The target is an N-acetyltransferase from Deinococci, possibly a single domain of it: MIVEPKTSGALTHANTVSVRPARSEDVPLIFENIGYWASQGRMLVRPMQNIFENLRDFFVAEVMTDDGPRFAGNGALHILWGDIAEVRGLAVAPEVRSSGVGRALVEACEAEARRVGIPLLFAWTYEVGFFERCGFTLIDKTKDLHPRVWSECLRCPFYVGCNENGMVKPLHDVPRPRNLPEPPPAQLPPGII

The starting design is a 63-residue minibinder with two helices: RTPEEAEENYERRERRIREGYEKLIEEARKAGDEALEQFYREQYEEIMQINYQYHTEMIELLQ

A model of the two together, with the target as the first chain:
Amino acid sequence: MIVEPKTSGALTHANTVSVRPARSEDVPLIFENIGYWASQGRMLVRPMQNIFENLRDFFVAEVMTDDGPRFAGNGALHILWGDIAEVRGLAVAPEVRSSGVGRALVEACEAEARRVGIPLLFAWTYEVGFFERCGFTLIDKTKDLHPRVWSECLRCPFYVGCNENGMVKPLHDVPRPRNLPEPPPAQLPPGII
Amino acid sequence: RTPEEAEENYERRERRIREGYEKLIEEARKAGDEALEQFYREQYEEIMQINYQYHTEMIELLQ
Repeated sequence: MIVEPKTSGALTHANTVSVRPARSEDVPLIFENIGYWASQGRMLVRPMQNIFENLRDFFVAEVMTDDGPRFAGNGALHILWGDIAEVRGLAVAPEVRSSGVGRALVEACEAEARRVGIPLLFAWTYEVGFFERCGFTLIDKTKDLHPRVWSECLRCPFYVGCNENGMVKPLHDVPRPRNLPEPPPAQLPPGII
Repeated sequence: RTPEEAEENYERRERRIREGYEKLIEEARKAGDEALEQFYREQYEEIMQINYQYHTEMIELLQ
């Protein structure tokens, strides 16, 4: 089940995609890759300081070449509460022609969520079709969402008029935490409440 | 990705952020909502600091 359009001409049959936890030395490549997509209006900029401080959230995709592994993309799983985590910063390197890099990054995020016992994945995205092929389902932004999903949106310079879609994927094999404390309410601006 | 391109990208982001927050701040002021106006002014300052930090890190990387 391939969520990305196949590219022709530049692909090699032998390129294998692998995903691993990010290392400190990956941060300049993650920074530049996010920066490229930010220049295209597709993501928010992230200072290197933010990437370093959240390094354990990040995964790096690599494609194997005759010259060894080459950076192919990044993604992050950010734990929002004991029952929900967000797939963030999902970006395939613009020069990569291999299919399946984005899916491999999502799968790594899913595996990590399972490992730490999180039963629900969340994503804000414009790429609904891609995430649907990864098993995510569109949700209605106007309903009560988990209050922690708003954590970065309130700091977004495009907060007014933002058209990103909320999408979720339950991990049915992960039991719901028992005795989970209620999350803090979303901190909305004064006067909006 | 040259220093000149990075500077142009910074200026474009700065302008978009400024224009977005100027609109939000003016709407809050017209509504007489001083708390919301102050919230947007604080968010504007924070977002501009993040944008500037990203820019300085990008320039450093390009050297």

One side of the target site holds helical Phe31 and Glu32 and the stretch from Leu44 to Gln49. The other holds Arg155 and the loop from Cys156 to Val160, with Pro189 at the periphery. All structures and binding effects described here come from prediction, and none from experiment. Each step mutates the reference, meaning the best design so far, and is compared with it.

Step 1 is Y21S, in helix 1, where the binder's Tyr21 rests against target Pro157. Predicted affinity rises, and the variant becomes the reference. Ser21 makes no consistent contact, while binder Phe39 trades target Pro190 for Leu154 and binder Glu46 settles against target Arg155. Removing the bulky ring may let the binder seat itself better against the loop.

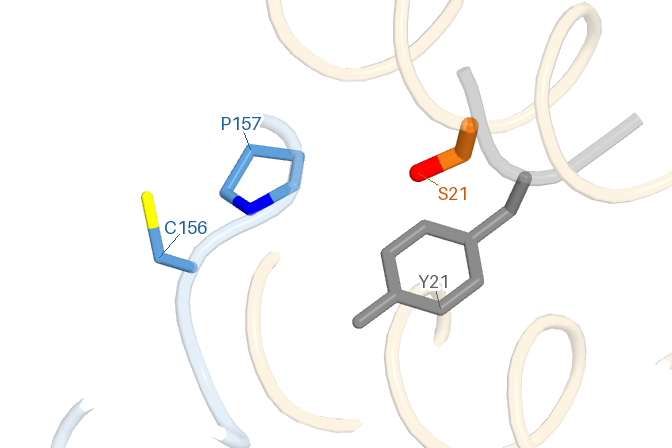
Y21S beside target Cys156 and Pro157, with the old side chain gray, the new one orange and target residues blue. Here and below, any dashes link polar atoms that lie close in one sampled model; only those that persist from model to model count as bonds in the text.

Step 2 combines N9M and G20M in helix 1. Asn9 only grazes target Ser39, and Gly20 only grazes target Pro157. The variant is inferior by the score and is dropped. No reliable pose emerges. A methionine may not fit where glycine faced the loop, but the two mutations cannot be separated.

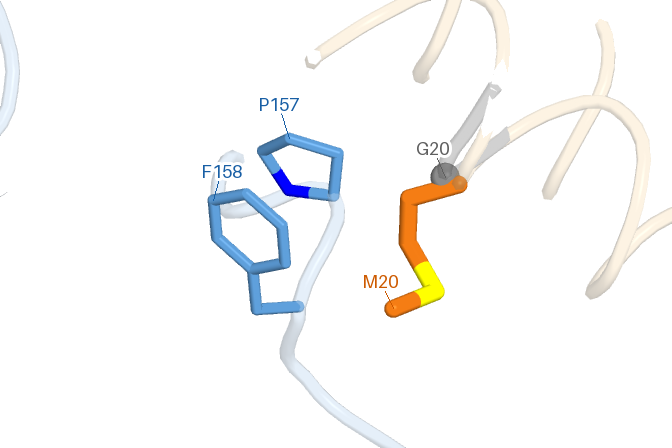
G20M overlaid on the reference pose, near target Pro157 and Phe158.

Step 3 makes M58I and L61V near the end of helix 2. Both original residues lie against target Phe31, and Leu61 also meets target Glu32. Predicted affinity falls sharply, so the reference stays. The complex cannot be modelled with confidence. Both replacements are beta-branched, with shorter reach and lower helix propensity, which could leave Phe31 poorly covered.

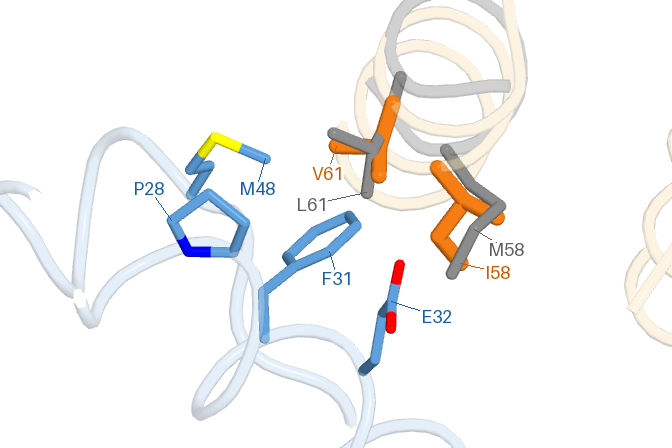
M58I and L61V overlaid on the reference pose, with target Pro28, Phe31, Glu32 and Met48.

Step 4 pairs I17L in helix 1 with I47E in helix 2. Ile17 brushes target Pro157, while Ile47 sits against target Arg155, Cys156 and Pro157. The pair is superior by the score and is carried forward. Leu17 reaches target Tyr159, and Glu47 forms a salt bridge with Arg155, taking over from binder Glu46. The new hydrophobic contact, the relocated charge pair or both could account for the gain.

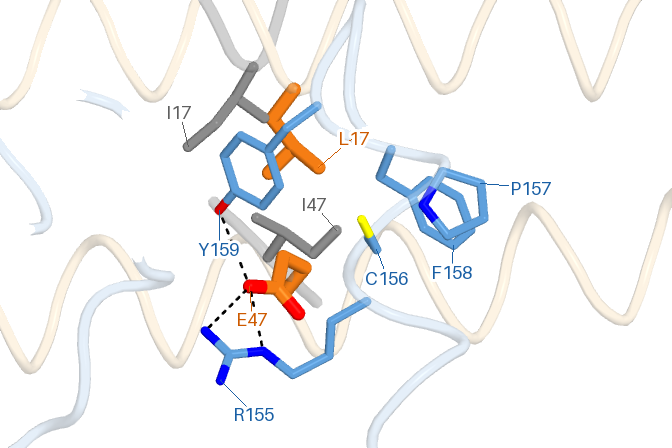
I17L and I47E beside the target segment from Arg155 to Tyr159.

Step 5 tries F39L and E47W in helix 2. Binder Phe39 contacts target Leu154, Pro189 and Ile192, and Glu47 holds the salt bridge to Arg155. Predicted affinity falls, and the pair is not kept. Trp47 lies against target Leu44 and Pro157 and hydrogen-bonds to the Arg155 backbone, but Leu39 has no stable partner. Losing the phenylalanine's packing, the salt bridge or both may outweigh what the indole adds.

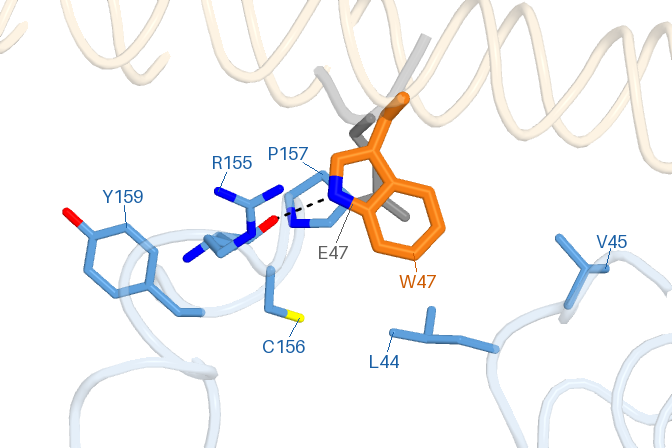
E47W among target Leu44, Val45, Arg155 and Pro157.

Step 6 is L24N, replacing a helix 1 leucine that leans on target Pro157 and Phe158. This design is inferior by the score, leaving the reference unchanged. Asn24 hydrogen-bonds to the backbone of target Cys156, Pro157 and Val160, while binder Leu36 loses target Ile192. In this setting, the polar bonds apparently fail to repay the lost hydrophobic contact and the cost of stripping water from an amide.

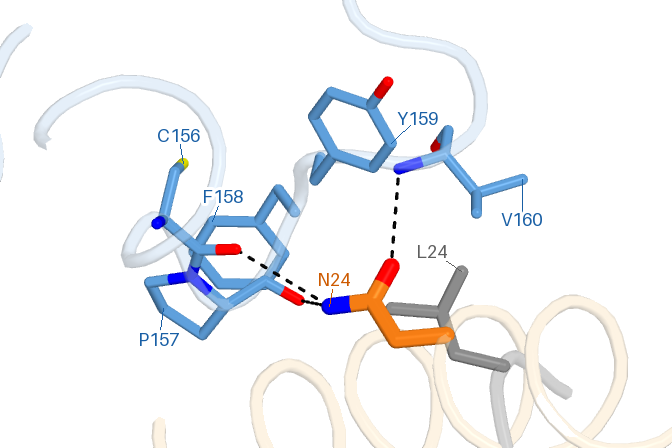
L24N against the target loop from Cys156 to Val160.

Step 7 makes R13F in helix 1 and Y54S in helix 2. Arg13 contacts target Val45, and Tyr54 covers target Phe31, Gly35 and Val45. Predicted affinity is essentially unchanged, and the reference stands. Phe13 finds target Tyr159, Ser54 retains only Val45, and binder Arg1, Asn9 and Ile50 pick up contacts. Gains and losses may cancel, but the large ring at position 54 appears dispensable in this combination.

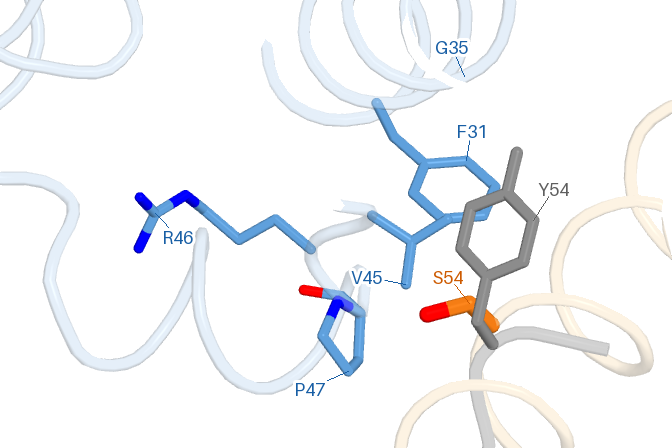
Y54S with target Phe31, Gly35, Val45 and Pro47.

Step 8 is N9E, at a helix 1 position that has no lasting target contact in this reference. The variant is level by the score and is not adopted. Glu9 merely skims target Ser39, so its charge probably stays in solvent, where it has little effect.

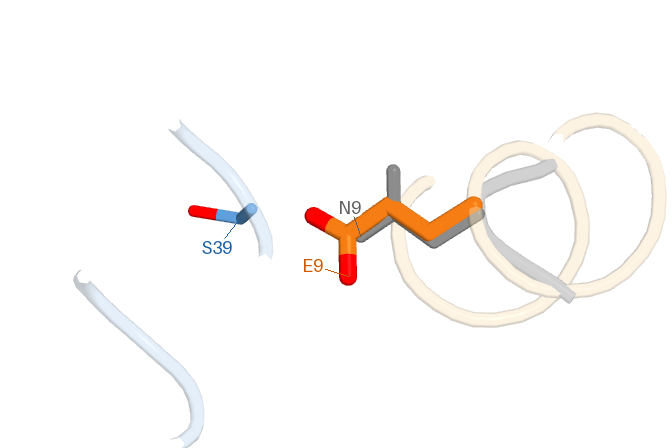
N9E near target Ser39.

Step 9 combines Y54I and E57W in helix 2. Tyr54 lies on target Phe31, Gly35 and Val45. Glu57 contacts target Phe31, Pro47 and Met48 and hydrogen-bonds to the backbone of Met48 and Gln49. The variant is far inferior by the score and is discarded. Its pose is uncertain. Since position 54 has already tolerated one replacement, suspicion leans toward Trp57, which is bulky and cannot accept backbone hydrogen bonds as a carboxylate does, though neither mutation is tested alone.

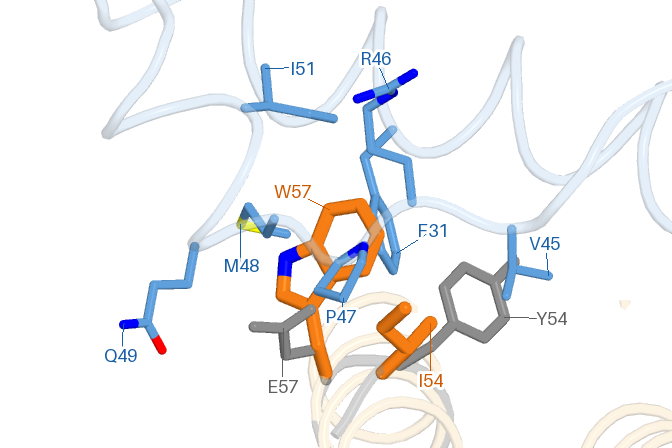
Y54I and E57W overlaid on the reference pose, with target Phe31, Val45, Pro47, Met48 and Gln49.

Step 10 makes R1Y at the binder's N-terminus and I50T in helix 2. Arg1 lightly touches target Glu32 and Tyr36, and Ile50 rests on target Pro47. Predicted affinity drops steeply, and both mutations are left behind. Tyr1 grazes target Ser39, and Thr50 still meets Pro47. Threonine offers the proline less hydrophobic surface, but the contacts do not explain a loss this large.

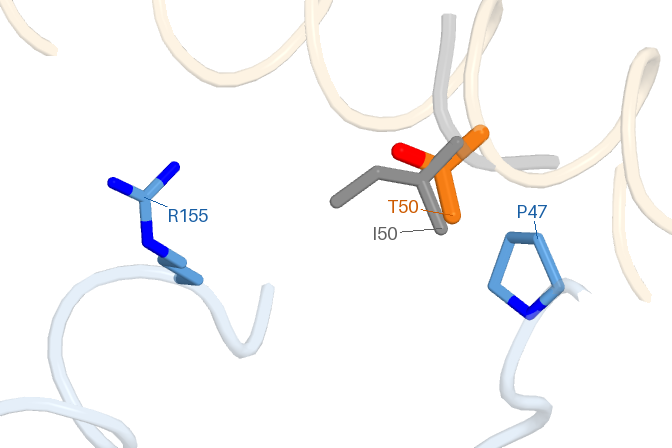
I50T with target Pro47 and Arg155.

Step 11 is E47S, removing the binder glutamate that lies along target Arg155 and pairs with its charge. Predicted affinity falls, so Glu47 stays. Ser47 hydrogen-bonds to the Arg155 backbone, binder Glu46 resumes the salt bridge, and binder Leu36 loses target Ile192. With the charge pair replaced, the deficit may lie in serine being too small to pack here.

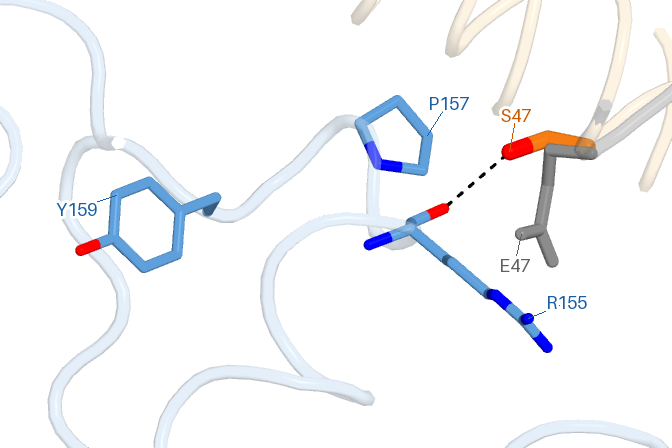
E47S near target Arg155, Pro157 and Tyr159.

Step 12 introduces R13Y and Y54T. Both original residues contact target Val45, and Tyr54 also meets target Phe31 and Gly35. The design is superior by the score and becomes the reference. Tyr13 lies against target Leu44 and Val45 and hydrogen-bonds to the Val45 backbone. Thr54 touches target Phe31, Val45 and Pro47, and binder Asn9 gains target Ser39. Relative to step 7, the pair adds a hydroxyl at 13 and a methyl at 54, and either could be the useful difference.

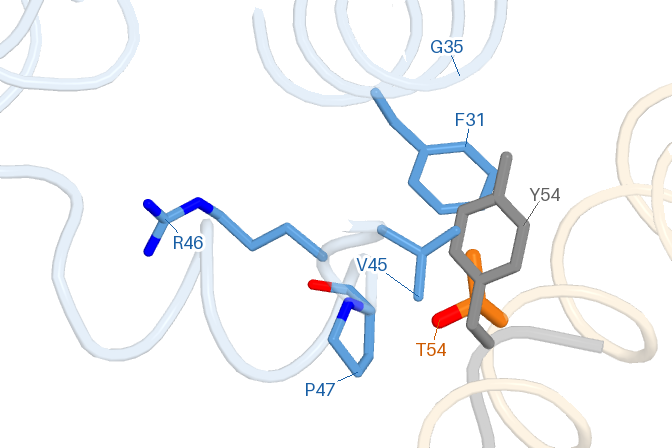
Y54T among target Phe31, Gly35, Val45 and Pro47.

Step 13 pairs E46Y with L61A in helix 2. Binder Glu46 has only marginal contact with target Arg155, whereas Leu61 sits against target Pro28, Phe31 and Glu32. Predicted affinity falls, and the reference is retained. Neither new residue holds a target contact. The lost leucine packing is the likelier cause, consistent with step 3, although both steps also change a second position.

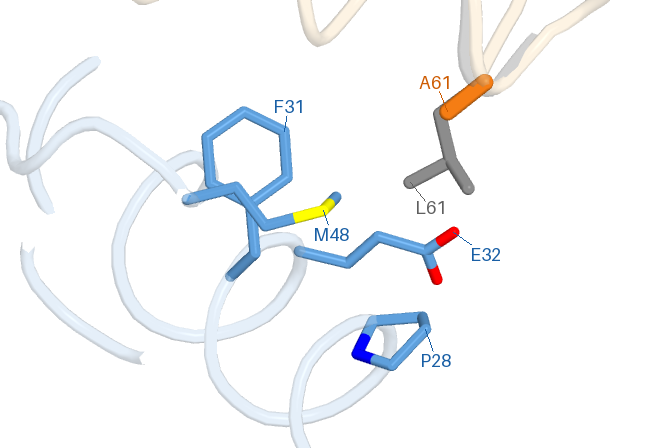
L61A facing target Pro28, Phe31, Glu32 and Met48.

Step 14 makes N51L and Q53Y in helix 2. Asn51 brushes target Val45, and Gln53 rests on target Pro47 while hydrogen-bonding to target Gln49. The result is inferior by the score and is set aside. Leu51 remains marginal, and Tyr53 keeps Pro47 but not the hydrogen bond. Binder Thr54 loses Val45 and binder Phe39 loses target Ile192. New contacts from binder Arg1, Asn9 and Tyr13 seemingly do not compensate.

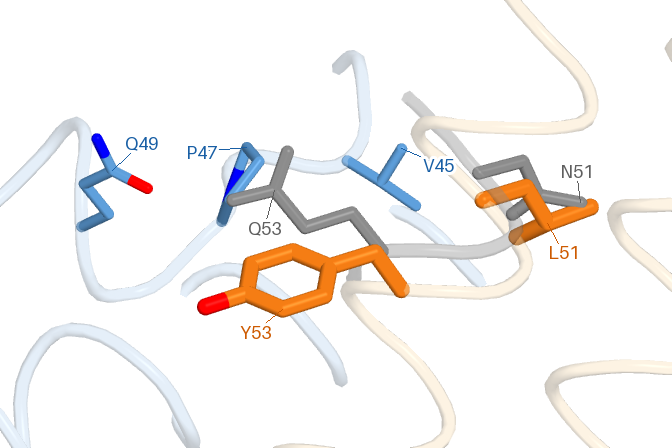
N51L and Q53Y with target Val45, Pro47 and Gln49.

Step 15 combines Q43L and E47W in helix 2. In the current reference, binder Gln43 and Glu47 both make only slight contact with target Arg155. Predicted affinity rises, and both mutations are kept. Leu43 lies along Arg155. Trp47 spans target Leu44, Val45 and Pro157 and hydrogen-bonds to the Arg155 backbone, while binder Tyr13 gives up Leu44 and binder Leu24 gains target Tyr159. The indole plausibly helps by linking the two sides of the site. Unlike in step 5, Phe39 is intact, Leu43 is present and Glu47 has no firm salt bridge to lose, and any of these could explain the different outcome.

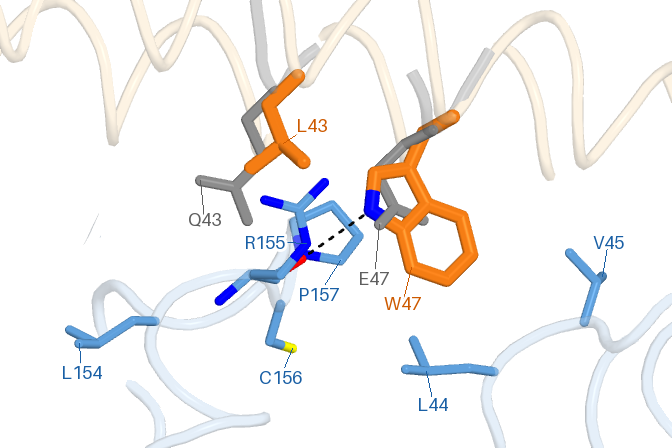
Q43L and E47W with target Leu44, Val45, Arg155 and Pro157.

Step 16 returns to L24N, with Leu24 now against target Pro157, Tyr159 and Val160. The variant is superior by the score and takes over as the reference. Asn24 bonds to the same backbone positions as in step 6: target Cys156, Pro157 and Val160. Binder Glu27 gains Val160, and binder Phe39 shifts from target Pro189 to Arg155. The hydrogen bonds alone therefore cannot explain the reversal. Mutations adopted since step 6, perhaps Trp47 against Pro157, may hold the loop in a way that makes those bonds worthwhile.

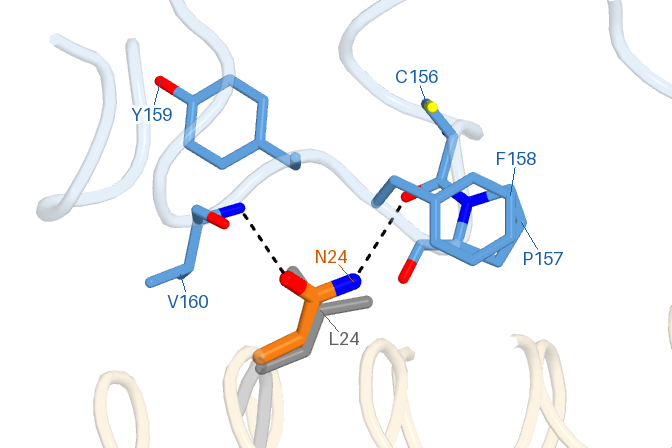
L24N beside target Cys156, Pro157 and Val160.

Step 17 is Y13R, restoring the starting residue where Tyr13 contacts target Val45 and Phe158 and hydrogen-bonds to the Val45 backbone. Predicted affinity falls by a wide margin, so Tyr13 stays. Arg13 touches target Ala38, Ser39 and Val45 but lacks the backbone bond and the Phe158 contact, and binder Leu61 loses target Met48. This single mutation shows that tyrosine matters in this background, probably because it combines a rigid ring with a well-placed hydroxyl.

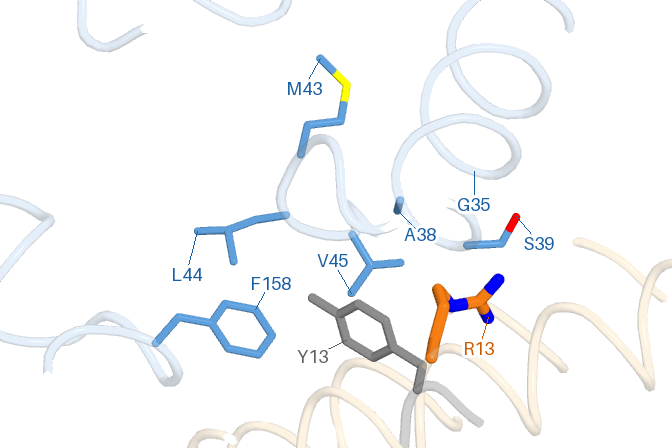
Y13R among target Ala38, Ser39, Val45 and Phe158.

The best design overall comes from step 16 and carries R13Y, I17L, Y21S, L24N, Q43L, I47W and Y54T. It is far superior to the start by the score, and its interface is modelled with confidence. Its sequence is: RTPEEAEENYERYERRLREGSEKNIEEARKAGDEALEQFYRELYEEWMQINYQTHTEMIELLQ

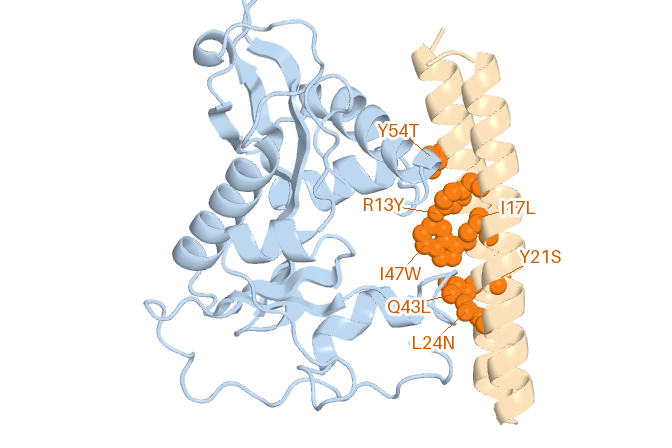
The final complex, with the target pale blue, the binder pale orange and the side chains that differ from the start as orange spheres.

Against this target, the predictions favor a binder that packs around Val45 and Pro157 while hydrogen-bonding to the exposed backbone nearby. In helix 1, that means tyrosine at binder position 13 and a small residue at 21, where serine ends up in a backbone-to-backbone hydrogen bond with target Pro157. Asparagine at 24 is favored over leucine only with the later mutations in place. In helix 2, the favored arrangement has tryptophan at 47 linking target Val45 and Pro157, with Leu43 and Phe39 along target Arg155 and Glu46 pairing with its charge. Leu17 and a compact Thr54 fit this arrangement, though each is tested only alongside another mutation.

The predictions also favor keeping binder Ile50 on target Pro47, Gln53 bonded to target Gln49, Glu57 bonded to the target Met48 backbone, and Met58 and Leu61 over target Phe31. That evidence comes from paired mutations, as does the caution against enlarging binder Gly20 or shrinking Phe39. The clearest things to avoid are arginine at binder position 13, serine at 47 and a return to tyrosine at 21.